# Fitting a helical minibinder to an interleukin

A single phenylalanine, the only aromatic residue of this binding site, lies on a helical surface among leucines, small polar residues and many lysines and arginines. The site belongs to an interleukin family protein from a laurasiatherian mammal.

Target sequence: MKASGLPICLLSAAFYLFWTPSAGLKTLHLGSCVINTNLQEMRSGFSEIRDSVQAKDEIIDIRILRKTESLQDTKPADQCCLLRHVLRLYLDKVFKNYQTPDQHILRKTSSLANSFLTIKKDLRLCHAHMTCPCGEEAMEKYSQILSHFEELTPQAAVVKALGELDILLQWMEEMK

Starting 64-residue minibinder: MPPSPDDRERLALLDELIREFRRRIKSPIDFEFAAYLLIDFFEQGGSEDELRARFDEILDEFSD

Folding the sequences together gives this model.
Amino acid sequence: MKASGLPICLLSAAFYLFWTPSAGLKTLHLGSCVINTNLQEMRSGFSEIRDSVQAKDEIIDIRILRKTESLQDTKPADQCCLLRHVLRLYLDKVFKNYQTPDQHILRKTSSLANSFLTIKKDLRLCHAHMTCPCGEEAMEKYSQILSHFEELTPQAAVVKALGELDILLQWMEEMK
Amino acid sequence: MPPSPDDRERLALLDELIREFRRRIKSPIDFEFAAYLLIDFFEQGGSEDELRARFDEILDEFSD
């Protein structure tokens, strides 16, 4: 069985990943772009701060991330580009502008932001390989999300968008 | 337990990279976010090469 041709270090890496089956690793198929994410770890991390973050959102009649803009309801060719722009919105406008004295929340949001950086890097590789094109549907849906975000004051938008991370993470979970 | 020589080298590298963020990133909010990101990544472990790579990725987010 060692004659399978796999080097020991590759077997060790595969063995480690295999022995942590509940680590939250999920494969996302975004049209032709295929990436692996630590989705369950991200969801677990957000769950620790979710109630605290969502309790600060005072505007209940507006949603930034709406069902009509979901990844699942977006044609496969536009899914990668849509996700890439939404991640950029969170990295550029949300994580860095969320102010709290709570060190636990800061640590968890920093960890989520690092996970988003990893995903964004992987999507950028797909874009460089022409497997993440930006079609009309992706750009229109992102334009709607950005419009919803800009409809609010900057502070209210940041608080609401951070609380809506469970929506974004659910969109990723629903991908097949 | 005193830190190993590798741990001291990793800590020295982290400190150097944060000082480089301070020189390269003008916005205090952006600097603070960059520092939190790098520190969080450092605490996850990994090689010095990986830390330098993440530093470059973070810096790219705040470069014009």
């Amino acid at each position: 069985m060692k004659a399978s041709g796999l080097p020991i270090c590759l077997l060790s890496a595969a063995f480690y990943l295999f022995w942590t089956p509940s680590a939250g690793l999920k494969t996302l198929h975004l049209g032709s772009c295929v990436i692996n994410t630590n989705l369950q770890e991200m969801r677990s991390g957000f769950s620790e701060i979710r109630d605290s973050v969502q309790a600060k959102d005072e505007i209940i009649d507006i949603r930034i991330l709406r069902k009509t803009e979901s990844l699942q309801d977006t044609k496969p060719a536009d899914q990668c580009c849509l996700l890439r722009h939404v991640l950029r919105l969170y990295l550029d406008k949300v994580f860095k502008n969320y102010q709290t004295p709570d060190q636990h929340i800061l640590r968890k949001t920093s960890s989520l932001a690092n996970s988003f950086l990893t995903i964004k890097k992987d999507l950028r590789l797909c874009h460089a390989h022409m497997t993440c094109p930006c079609g009309e549907e992706a750009m229109e849906k992102y334009s709607q999300i950005l419009s919803h975000f800009e409809e609010l004051t900057p502070q209210a938008a940041v608080v609401k968008a951070l609380g809506e991370l469970d929506i974004l993470l659910q969109w990723m979970e629903e991908m097949k | 337990m005193p830190p190993s020589p590798d741990d001291r080298e990793r800590l020295a590298l982290l400190d150097e990279l944060i000082r480089e963020f301070r020189r390269r990133i003008k916005s205090p909010i952006d600097f603070e976010f960059a520092a939190y990101l790098l520190i969080d990544f450092f605490e996850q472990g990994g090689s010095e090469d990986e830390l330098r790579a993440r530093f470059d990725e973070i810096l790219d987010e705040f470069s014009d």

Every structure and binding outcome here is predicted, not measured. Residues numbered up to 64 are the binder's, and all higher numbers are the target's.

At the start, binder helix 2 sets F33 against the target's F95, with L37 and D40 near N114. From helix 3, R54 hydrogen-bonds to N114 and T118, while acidic residues pair with K120, K121 and R124. This design is the first lead.

## I29M/F41Y/E57N

All told, the I29M/F41Y/E57N variant is predicted to bind more weakly. M29 and Y41 only graze the target, as their predecessors do. Neutral N57 gives up the salt bridge to K121, the likeliest cost.

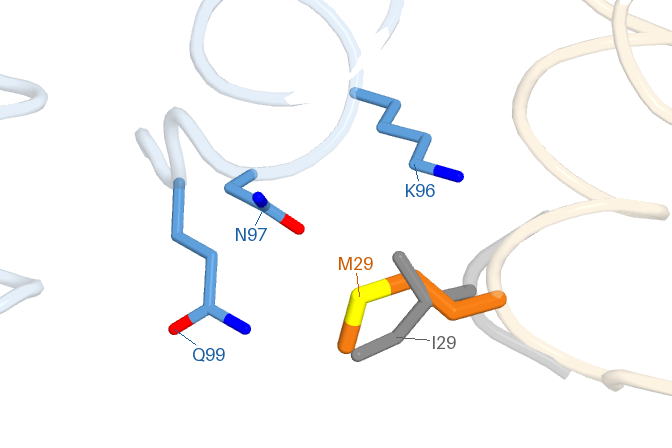
I29M near K96, N97 and Q99, with the old side chain gray, the new one orange and target residues blue. Dashes in these pictures mark polar contacts in a single prediction; the discussion ignores those that don't recur across predictions.

## F33L/L37V/F41M

Variant F33L/L37V/F41M shows a large loss in predicted affinity. No reliable bound structure emerges. In the lead, F33 rests on F95, K96 and A113, and L37 on A113 and N114, so smaller side chains may leave this patch underfilled.

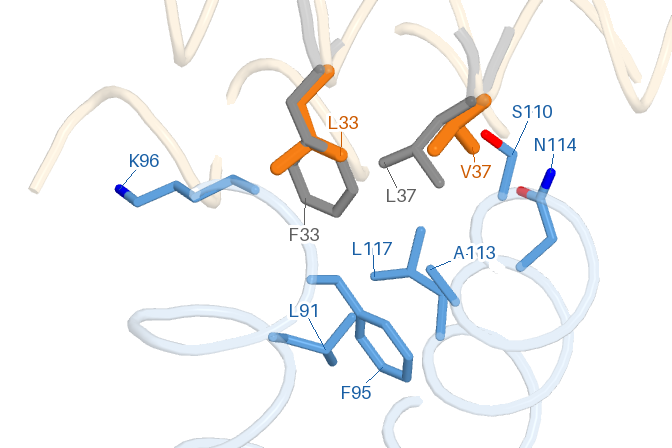
F33L and L37V, laid onto the lead's pose, near F95, K96, A113 and N114.

## I29K/Y36I/D40N/A53E

It seems that I29K/Y36I/D40N/A53E favors binding in the model. N40 keeps the hydrogen bond to N114 and adds bonds to S111 and the R107 backbone, plausibly because an amide can donate as well as accept. I36 settles against L106, which Y36 only brushes. E53 forms a salt bridge with K121, previously E57's partner, and unchanged E43 pairs with R107. K29 contributes little contact.

The credit cannot be divided, and all four mutations carry forward in the current lead.

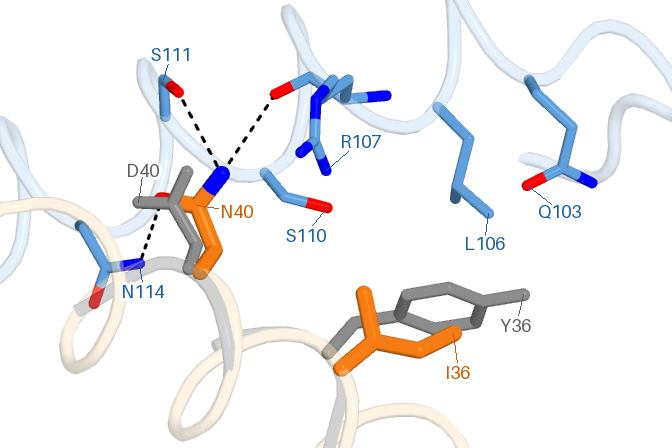
D40N and Y36I beside L106, R107, S110, S111 and N114.

## D30W/F33Q/F41H

Overall, D30W/F33Q/F41H is expected to bind more weakly. W30 lies against K96 but cannot pair with its charge as D30 does. Q33 trades packing on F95 and K96 for a hydrogen bond to the Y98 backbone, and H41 loosens the contact F41 now makes with N114. One new polar bond seems poor compensation for two phenyl rings.

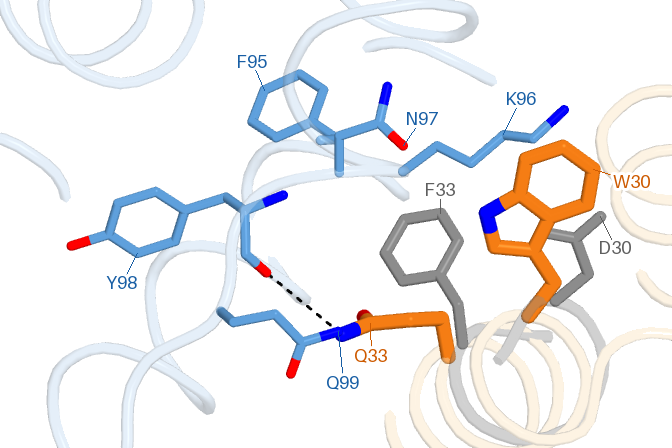
F33Q and D30W near F95, K96 and Y98.

## F33P/L37A/E53Y/E61Q

For F33P/L37A/E53Y/E61Q, computed affinity falls steeply. The complex is too uncertain to interpret. Proline removes the ring facing F95 and may distort helix 2, alanine shortens the side chain at S110, and tyrosine forfeits a charge at K121. These changes could mask any effect of Q61.

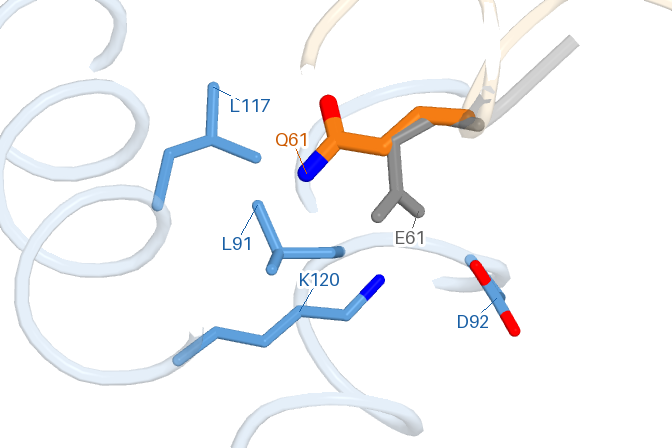
E61Q, laid onto the lead's pose, near L91, D92, L117 and K120.

## F33I/I36T/R54I/F62N

Placed in the current lead, F33I/I36T/R54I/F62N appears highly unfavorable to predicted binding. No dependable pose results. Isoleucine cannot reproduce R54's side-chain hydrogen bonds to N114 and T118, and the other mutations remove nonpolar surface facing F95, K96 and L106.

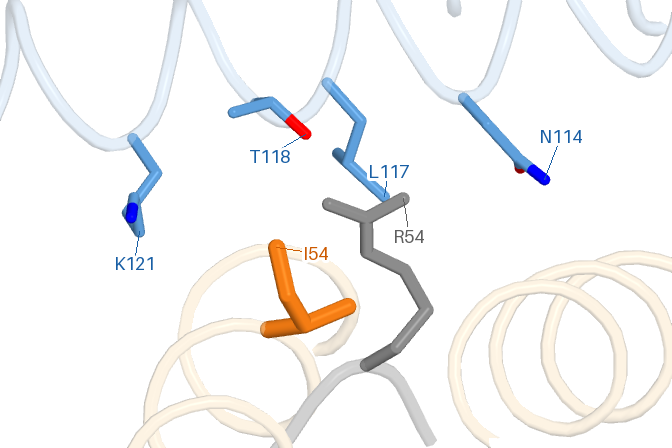
R54I near N114, L117 and T118.

## K29W/F33M/E57A

Taken together, K29W/F33M/E57A weakens predicted binding. W29 gains a hydrogen bond to the K96 backbone and packs against Q99, but M33 scarcely reaches F95 and K96. E57 is already marginal in this lead, so replacing the flat ring with a flexible chain is the more evident loss.

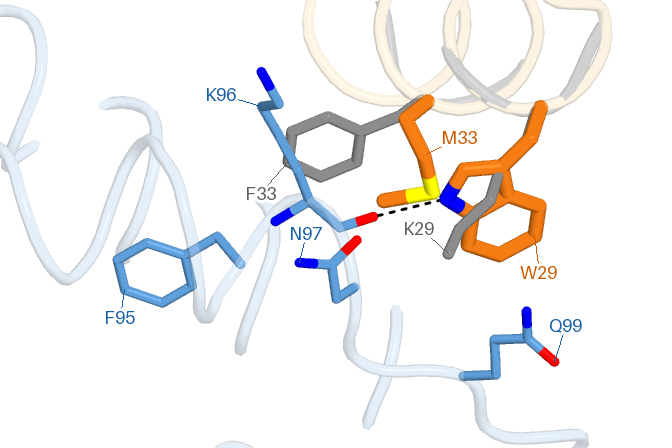
K29W and F33M near F95, K96 and Q99.

## E57D/E61Q/F62Y

Variant E57D/E61Q/F62Y gives a gain in computed affinity. E61 pairs with K120 but sits close to the like-charged D92. Q61 hydrogen-bonds to both and still packs on L91 and L117, which probably relieves repulsion without sacrificing fit. Y62 retains the contact with K96, adds packing on L91 and hydrogen-bonds to its backbone. The shorter D57 forms a salt bridge with K121.

Although the I36–L106 and E43–R107 contacts fade, this variant becomes the current lead, with all three mutations sharing the credit.

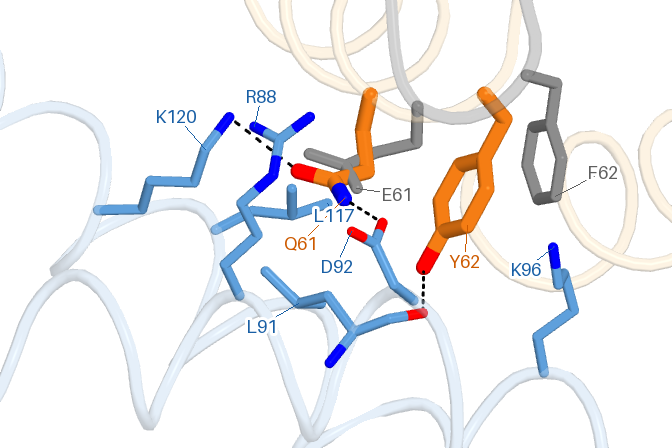
E61Q and F62Y beside L91, D92, K96, L117 and K120.

## R8Q/D30S/E32A/D60E

It seems that R8Q/D30S/E32A/D60E is inconsequential for predicted binding. Positions 8 and 32 make no consistent target contact before or after. S30 replaces the K96 salt bridge with a hydrogen bond, and E60 keeps R124 while releasing K120. These two ion pairs appear dispensable here, and the lead stands.

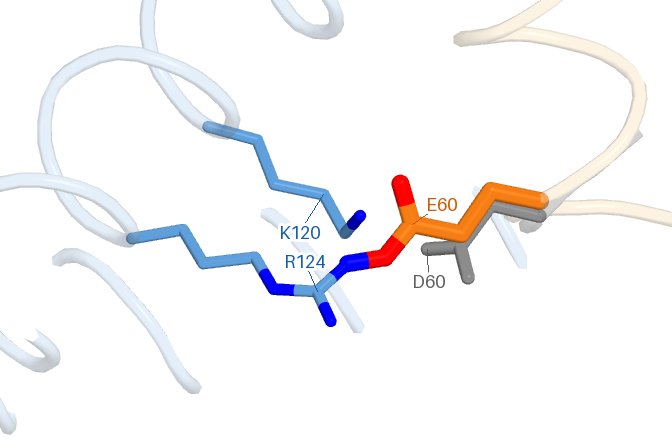
D60E near K120 and R124.

## K29L/F33Y/I36L/R54L

On balance, the K29L/F33Y/I36L/R54L variant binds more weakly in the model. Y33 preserves the ring's contacts and L36 reaches L106. However, L29 drops the hydrogen bond K29 now makes to N97, and L54 merely rests on N114, without arginine's bonds to N114 and T118. N40 also loses its bond to N114, so a thinner polar network is the likely cause.

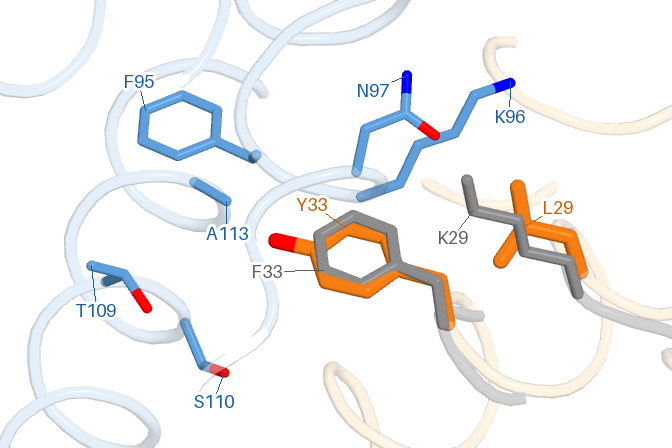
F33Y and K29L near F95, K96 and N97.

## L37I/F41Q/R54M

With L37I/F41Q/R54M, expected affinity drops. I37 reproduces leucine's contacts, whereas Q41 slips away from N114. M54 packs on N114 and L117 but makes none of arginine's hydrogen bonds, suggesting that a long nonpolar chain does only part of the job. The D57–K121 salt bridge also disappears.

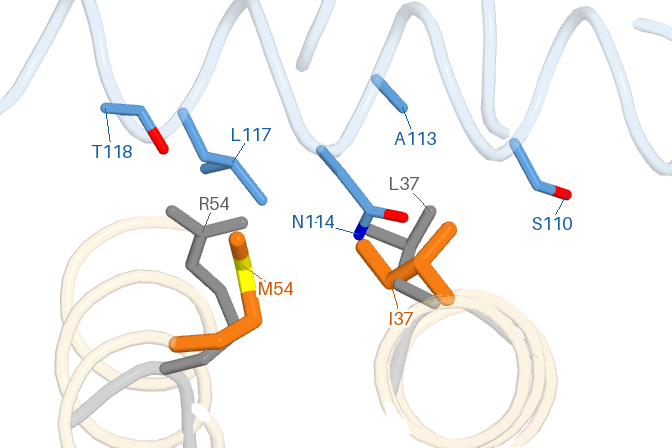
L37I and R54M near S110, N114, L117 and T118.

## I36V/N40H/F41D/Y62I

In the current lead, I36V/N40H/F41D/Y62I looks unfavorable to modelled binding. H40 lies against S110 and S111 but makes none of asparagine's hydrogen bonds. D41 only skims N114, and I62 leaves L91 and K96 altogether. Position 36 is peripheral either way, so the loss probably arises from the other three.

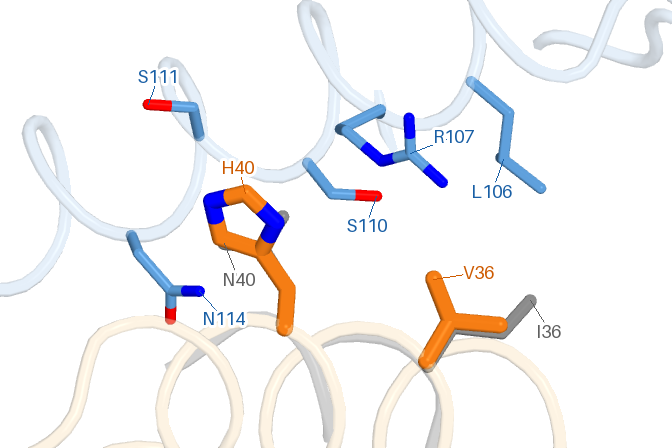
N40H and I36V near L106, R107, S110, S111 and N114.

## D30I/F33A/E43R/D57Y

All told, D30I/F33A/E43R/D57Y is predicted to bind far more weakly. The model finds no convincing arrangement. Alanine removes the ring at F95, the acids facing K96 and K121 are gone, and R43 adds positive charge toward an already basic surface. Any of these could contribute.

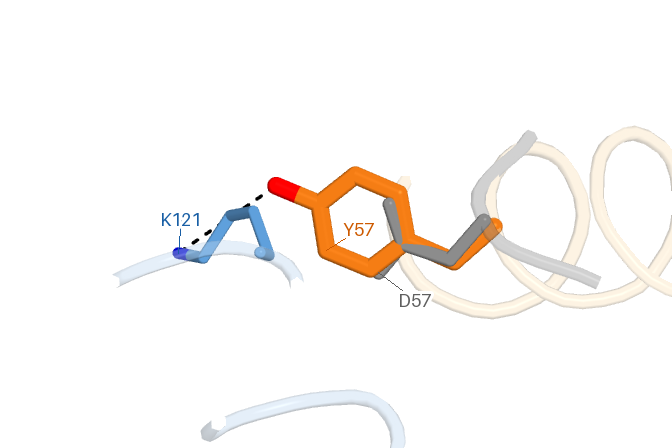
D57Y near K121.

## K29Y/F41W/D57P/Q61E

Variant K29Y/F41W/D57P/Q61E shows a large loss in computed affinity. Y29 hydrogen-bonds to N97 and the K96 backbone, and W41 still covers N114, so the trouble seems to lie in helix 3. E61 returns a negative charge to the vicinity of D92. P57 abandons K121 and may bend the helix, consistent with nearby R54 losing its L117 contact and one bond to N114.

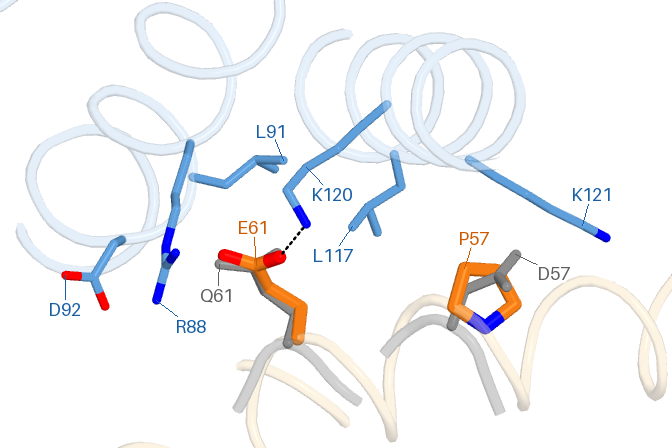
Q61E and D57P near D92, L117, K120 and K121.

## F33I/F41N/D60Q/Y62W

The prediction for F33I/F41N/D60Q/Y62W is strongly unfavorable to binding. I33 hardly meets F95 and K96, and N41 hardly meets N114. Q60 loses the salt bridges to both K120 and R124. W62 keeps tyrosine's packing but not its bond to the L91 backbone. Losses spread across both helices probably add up.

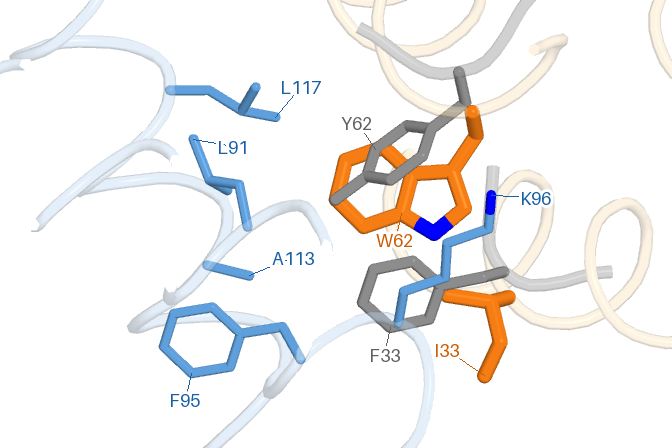
Y62W and F33I near L91, F95 and K96.

## K29W/D30E/F33E/N40Q

Altogether, K29W/D30E/F33E/N40Q is expected to bind much more weakly. It yields no trustworthy complex. E33 puts a charge where a ring meets F95, and the longer Q40 may not fit asparagine's hydrogen-bond geometry, but neither effect is isolated.

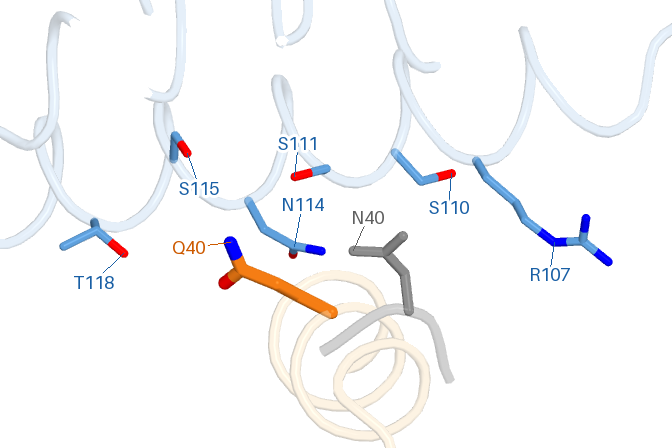
N40Q near R107, S110, S111 and N114.

## The resulting design

The best design is the E57D/E61Q/F62Y variant, which also carries I29K/Y36I/D40N/A53E. It is predicted to bind more strongly than the start, with a confidently modelled interface.

Final sequence: MPPSPDDRERLALLDELIREFRRRIKSPKDFEFAAILLINFFEQGGSEDELRERFDDILDQYSD

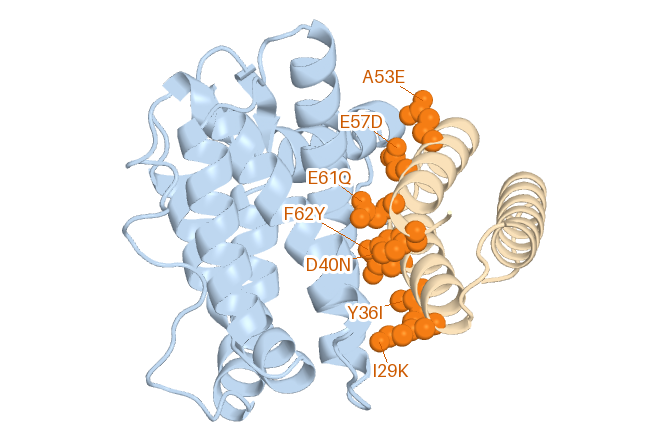
The whole final complex, with the target pale blue, the binder pale orange and side chains that differ from the start as orange spheres.

## What this target wants

Because mutations come in groups, each preference is an inference. On helix 2, the predictions favor phenylalanine at 33 against F95 and K96, and at 41 against N114. Every variant replacing either fares worse, although Y33 and W41 preserve the local contacts. Position 37 suits a leucine-sized side chain at S110, and position 40 a short amide that bonds to R107, S111 and N114. K29 adds a polar contact with N97.

On helix 3, they favor arginine at 54 to span N114, L117 and T118, a neutral amide at 61 between D92 and K120, and tyrosine at 62 against L91 and K96. Acids at 53 and 57 complement K121, and one at 60 meets R124. Positions 8 and 32 look tolerant, and 30 accepts serine.

The predictions argue against non-aromatic residues at 33, nonpolar replacements for R54, a negative charge beside D92, and proline within either contacting helix.